A phenylalanine set in a loop is the most distinctive residue of this site on RsmD, a 16S rRNA (guanine(966)-N(2))-methyltransferase from Mycoplasmatota. From there the site runs along a helix to a lysine-rich stretch of loop and strand. The binder is an 80-residue helical miniprotein. All structures and binding outcomes described here come from a model, and none has been measured.

Target sequence: MKIIAGKYKNKKLISFSKNTKPTASMVLEAVFNMLYTIDGIVLDLFAGSGQYGFEALSRGASFVYFNDVDKEAYRSLLVNKSNLKLKNELKITQLDYLEALKYYRKKTLFFEIVFLDPPYQFNDEMIAELLDQVSLVSKTIVLERAKKSSVITISNKKIIKEKNYGKKKIIIYQ

Starting binder: QHSEELLEALKEVLKNLSDENFKIFYRAYFGEDGGDPNFEDLLKRVEKDSSDDETVEKLFNALIKALEKENERDDERIRQ

Computed backbone of the complex, before any changes:
């Protein structure tokens, strides 16, 4: 896996997780083209190896919060942080996503962009609740789901993009 | 196979460690009796020991321990 563009273009990302499938470079590039300009504080809530979050840092995010409950994903994030020589540009946690959200609310954080790539086992009710909580602390939400997933609306943001890429569906709320 | 690919990735990470993280890794891998931390000495011992999965796992665990401590130090700096 490689960072596609920006400050860390072509730097390699390592993944130790066997259960986390990497996002295809084409999907990742399409997402960032739809986002256009990257700045401010970003959240990668189900980060895996950190493909979304590290790409955001490379493209101009001032700070990225990475979270993943999976031990091997967390370890991958630590290695990738070290290999990119990052120190003050990120924070990495290994928390359940609900505990992570409580942590961000306690710090009064507001995210320019939140990347959501939850496990496929998340049903529509869990996604609706996730979107509701995240919408309160974010400007833009990027949701990755399986292609055949329902499209869930939230009352305080509009869907500005909805596109399929292979077996994936990308929905952007703003 | 997987062990060999993981070992080569770990060696690359080791080459990029800060001095602080290298010392933490060195003590975790060799214990306190490993002597003065020396990168060339480390590479020789790793190559000698690298033939099996137990050695690769030991390297991985020691490296992760150093990186976890680095992350904790960085978190403290951010809060300040």
């Amino acid at each position: 896996m490689k960072i596609i563009a920006g400050k860390y273009k072509n730097k390699k990302l390592i993944s130790f997780s066997k259960n986390t499938k990497p996002t295809a470079s084409m999907v990742l590039e399409a997402v960032f083209n739809m986002l256009y300009t990257i700045d401010g504080i970003v959240l990668d809530l189900f980060a895996g190896s950190g493909q979304y979050g590290f790409e955001a840092l490379s493209r101009g995010a001032s700070f990225v919060y990475f979270n993943d409950v999976d031990k091997e994903a967390y370890r991958s994030l630590l290695v990738n942080k070290s290999n990119l020589k990052l120190k003050n540009e990120l924070k990495i946690t290994q928390l359940d996503y609900l505990e992570a959200l409580k942590y961000y609310r306690k710090k009064t954080l507001f995210f320019e962009i939140v990347f959501l790539d939850p496990p496929y086992q998340f049903n529509d009710e869990m996604i609706a609740e996730l979107l509701d909580q995240v919408s309160l602390v974010s400007k833009t939400i990027v949701l990755e789901r399986a292609k055949k997933s329902s499209v869930i609306t939230i009352s305080n943001k509009k869907i500005i993009k909805e596109k399929n890429y292979g077996k994936k569906k990308i929905i952007i709320y703003q | 196979q997987h062990s060999e690919e993981l070992l080569e990735a770990l060696k690359e990470v080791l080459k990029n460690l800060s001095d602080e993280n290298f010392k933490i890794f060195y003590r975790a891998y060799f214990g306190e009796d490993g002597g003065d931390p020396n990168f060339e000495d480390l590479l020789k011992r790793v190559e000698k020991d690298s033939s099996d999965d137990e050695t690769v796992e030991k390297l991985f665990n020691a490296l992760i321990k150093a990186l976890e401590k680095e992350n904790e130090r960085d978190d403290e700096r951010i809060r300040q």

Binder helix 4 supplies most of the starting interface. Its F60, I64 and L67 cover target F16, R75, L78, V79 and S82, while its E70, D74 and D75 pair with target K81, K87 and K91. Each mutant is built on and compared with the reference, the best design up to that point. All substitutions are in the binder.

The first mutant, N16→G, removes a helix 1 side chain that grazes target N83 and K85. The substitution is predicted to be neutral and is not kept. Glycine remains marginally in touch with K85, and binder I78 picks up target N88, so the asparagine seems to contribute little.

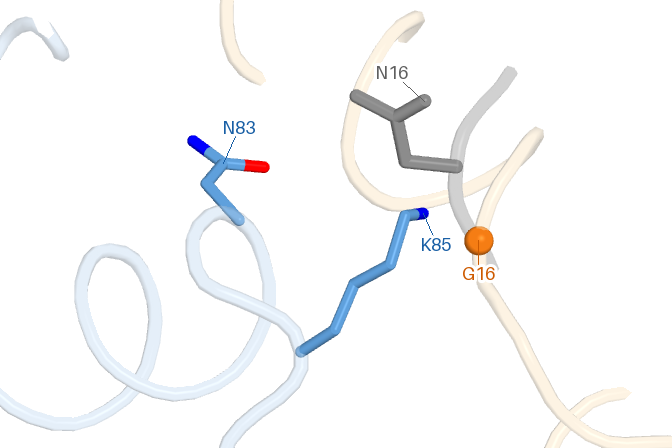
N16→G beside target N83 and K85, with the old side chain in gray, the new one in orange and target residues in blue. Dashes in these pictures mark polar contacts in a single prediction; a bond that most other predictions lack is treated as absent in the text.

N38→T/R77→K/I78→L alters a loop residue with no stable target contact and two in helix 4: R77, near the like-charged target K87, and I78, resting on target F63. This mutant scores level with the reference, which stays. Neither T38 nor K77 engages the target, and the new leucine still lies against F63, suggesting that either aliphatic side chain suits the ring.

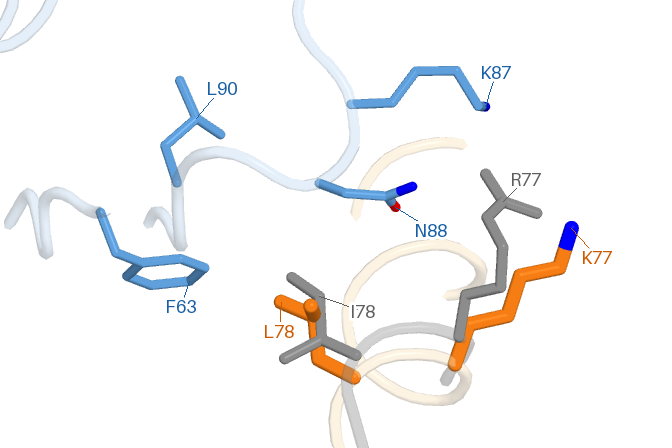
I78→L and R77→K with target F63, K87, N88 and L90.

R79→D reverses a charge near the end of helix 4, where the arginine sits close to target K91. By the model, the mutant is more likely to bind, and it becomes the reference. D79 forms salt bridges with target K91 and K107 and a hydrogen bond with Y103, although binder D75 loses its own bridge to K91. Replacing repulsion with attraction is the likely source of the gain.

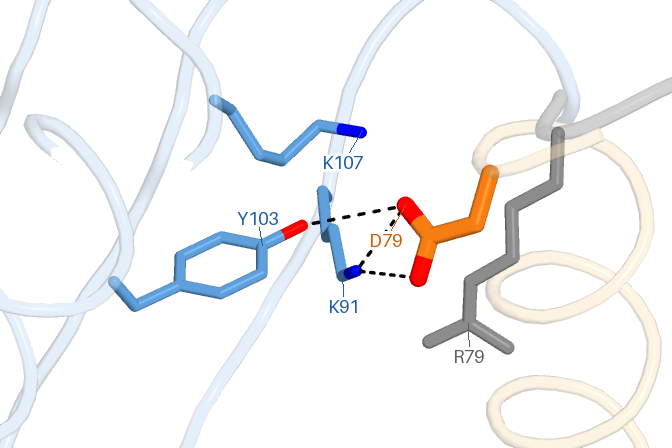
R79→D with target K91, Y103 and K107.

In N21→Q/E70→D, the helix 2 asparagine has no lasting target contact, and the helix 4 glutamate now only brushes target K87. The pair is predicted to be deleterious and is dropped. The model cannot place this binder with confidence, so no new contacts can be read. A shorter acid may reach K87 less easily, but the loss cannot be assigned to either substitution.

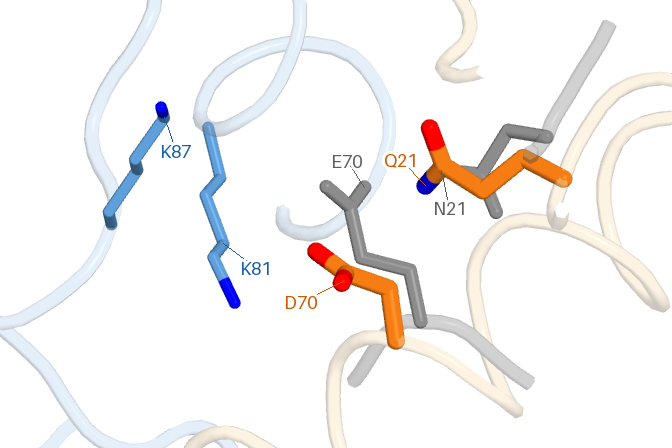
E70→D and N21→Q with target K81 and K87.

V13→T/L17→I/D49→A changes a helix 1 valine lying against target V79, a loop leucine at the edge of target S82, and a helix 3 aspartate that does not engage the target. The mutant scores above the reference and replaces it. T13 hydrogen-bonds to target N83, I17 and A49 make no stable contact, and binder E70 regains its salt bridge with K87. Threonine offers a hydroxyl on a valine-sized frame, which may suit this partly polar spot, though its effect is not isolated.

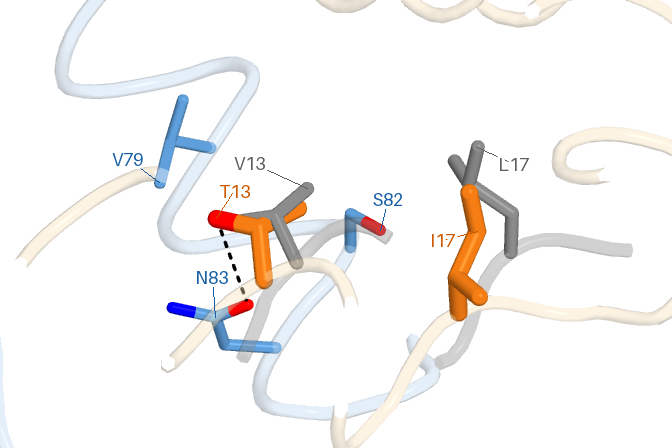
V13→T and L17→I with target V79, S82 and N83.

A9→L enlarges a helix 1 residue that touches target I14 and F16. Predicted binding is essentially unchanged, and alanine stays. Leucine meets the same partners, so there appears to be room for extra bulk but no reward for it.

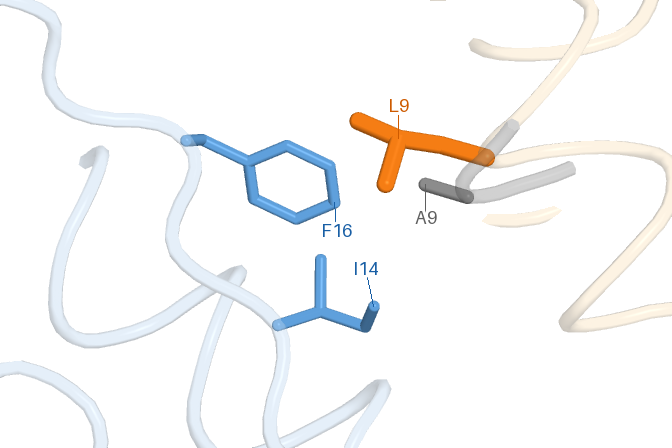
A9→L with target I14 and F16.

N61→A trims a helix 4 residue in faint contact with target R75. It is predicted to be neutral and is not adopted. Alanine makes no stable contact, implying that the original one matters little.

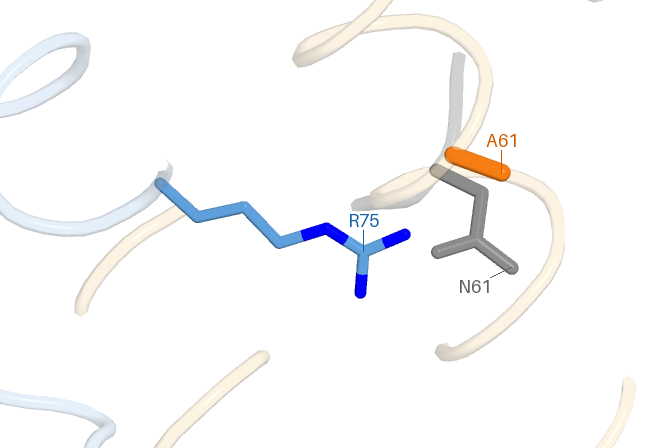
N61→A with target R75.

F60→V replaces the helix 4 ring that rests on target F16. The mutant scores about the same as the reference, so phenylalanine is retained. Valine still reaches F16, and binder N61 gains a hydrogen bond to target R75. A nonpolar contact may suffice here without an aromatic ring, or the new bond may offset a loss.

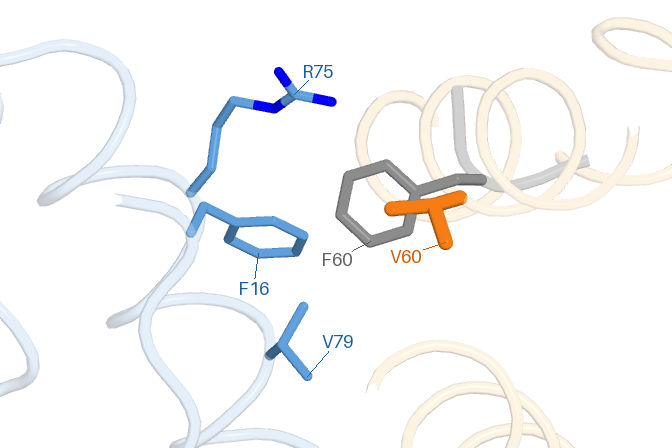
F60→V with target F16, R75 and V79.

E8→D shortens a helix 1 acid that skims target K12. By the model, binding is no more or less likely, and the reference stands. Aspartate has no persistent contact, consistent with a peripheral position.

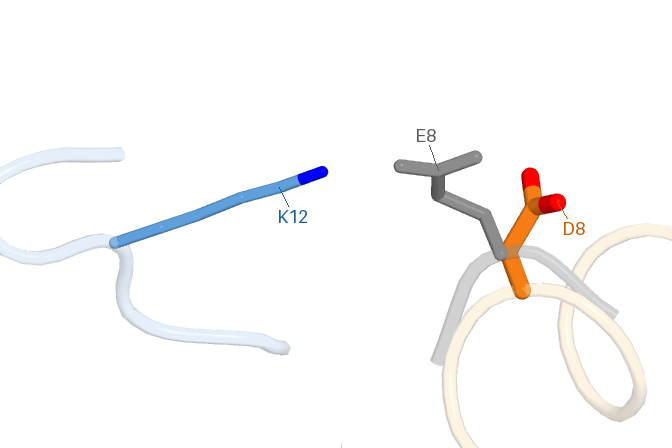
E8→D with target K12.

L6→F/I64→S/D74→E changes L6 in helix 1, which lies on target F16, and two helix 4 residues: I64, against target R75, and D74, which bridges target K81 and K87. The model finds this mutant far less likely to bind, and it is discarded. No reliable bound arrangement emerges. Phenylalanine could crowd F16, serine gives up nonpolar surface, and glutamate could misplace the charge between the lysines, but these possibilities cannot be separated.

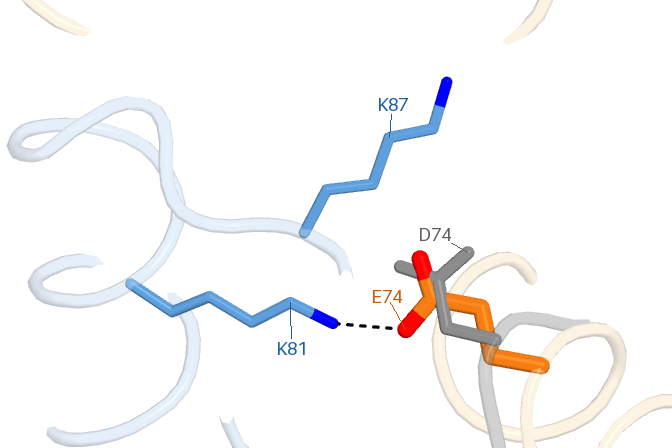
D74→E with target K81 and K87.

L59→I/D75→N falls entirely in helix 4. L59 has no stable target contact, and D75 lies against target K91, no longer forming a salt bridge. The combination is predicted to be beneficial and gives a new reference. I59 also leaves the target untouched, while N75 stays on K91 and adds a hydrogen bond to the backbone of target I92. An amide can donate to a backbone carbonyl where a carboxylate cannot, a plausible but unisolated explanation. Binder T13 loses its bond to target N83, so that bond appears dispensable.

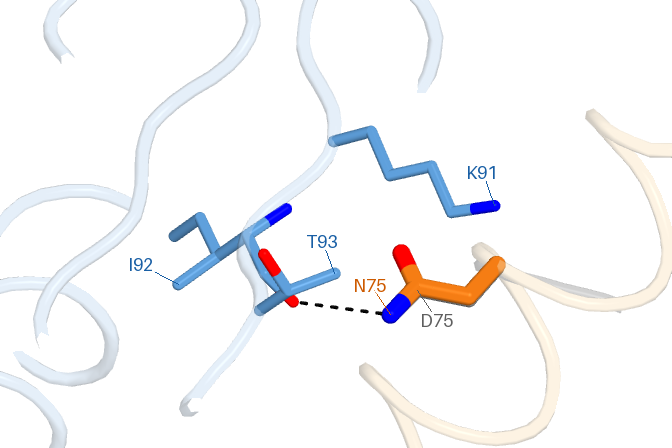
D75→N with target K91, I92 and T93.

E68→S/R77→K acts on the same helix, where E68 rests on target L78, and R77 hydrogen-bonds to target N88 while remaining near K87. The score hardly moves, and neither substitution is kept. S68 hydrogen-bonds to target Y74, K77 makes no stable contact, and binder E12 comes to lie on target I14. The gains and losses may cancel, or all may be minor.

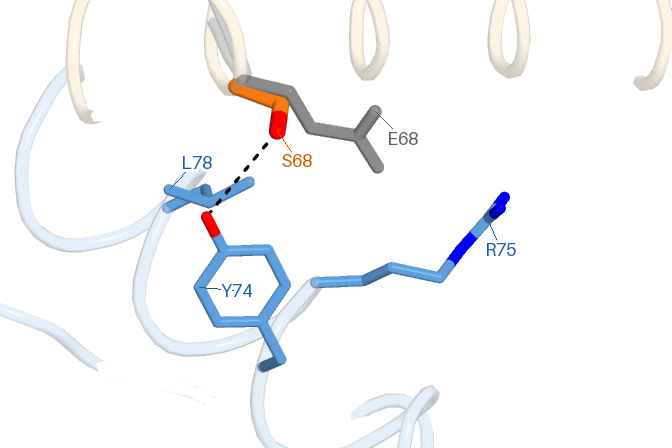
E68→S with target Y74, R75 and L78.

E68→M tests the glutamate on target L78 by itself. The prediction is again neutral, leaving E68 in place. Methionine covers both Y74 and L78 of the target, yet acidic, small polar and nonpolar residues fare alike, suggesting a tolerant position.

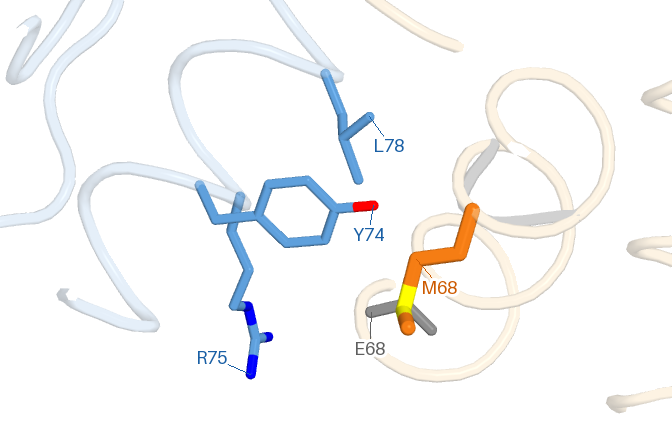
E68→M with target Y74, R75 and L78.

L42→E puts a charge on a helix 3 position with no steady hold on the target. The mutant scores below the reference and is set aside. E42 makes no stable contact either, but binder D79 loses a backbone hydrogen bond to target K107. Direct contacts do not explain the result; the leucine may support the binder's own fold.

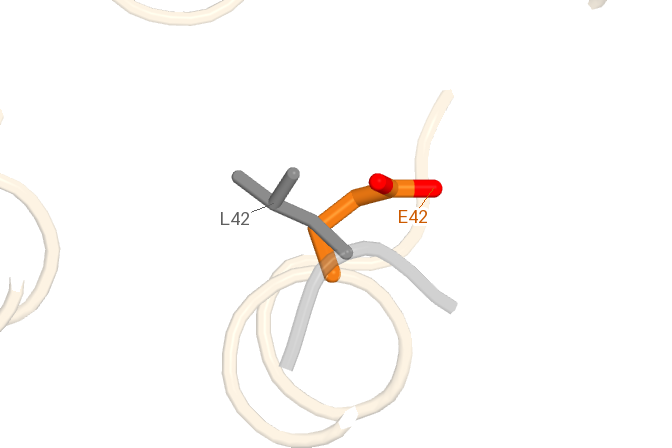
L42→E, with no target residue close enough to be drawn.

E57→K reverses the charge of a helix 4 residue that does not engage the target. The mutant is more likely to bind, by the model, and becomes the reference. K57 has no stable contact of its own, but binder I64 now reaches target F16 and V79, while binder A9 loses F16. The cause is unclear and may be a small shift in how the helices sit.

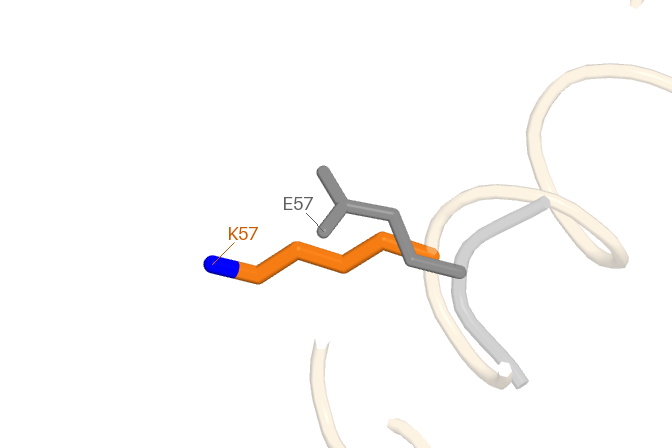
E57→K, with no target residue near enough to be shown.

This mutant is the best design overall. It carries V13→T/L17→I/D49→A/E57→K/L59→I/D75→N/R79→D, scores far above the start and has a confidently predicted interface.

Final binder: QHSEELLEALKETLKNISDENFKIFYRAYFGEDGGDPNFEDLLKRVEKASSDDETVKKIFNALIKALEKENERDNERIDQ

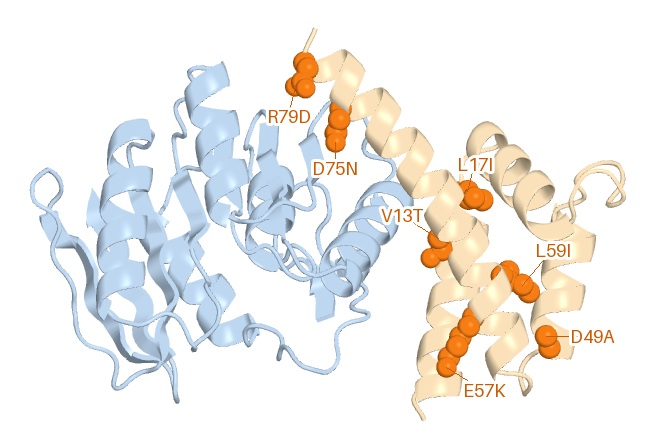
The final complex, with the target in pale blue, the binder in pale orange and side chains that differ from the start as orange spheres.

For this target, the predictions favor a helix that is nonpolar along one stretch and polar and acidic along the next. Binder positions 60, 64 and 67 cover target F16, R75, L78 and V79 with hydrophobic side chains, although 60 need not be aromatic, and an aliphatic residue at 78 meets target F63. Acids at 70, 74 and 79 face target K81, K87, K91 and K107, with the clearest evidence for aspartate at 79. Asparagines at 71 and 75 bond to the backbone of target I92. Binder positions 8, 9, 16, 61 and 68 tolerate the substitutions tried, and lysine is preferred to glutamate at 57. The predictions argue against arginine at 79, glutamate in place of L42, and the combinations N21→Q/E70→D and L6→F/I64→S/D74→E, whose individual effects remain unknown.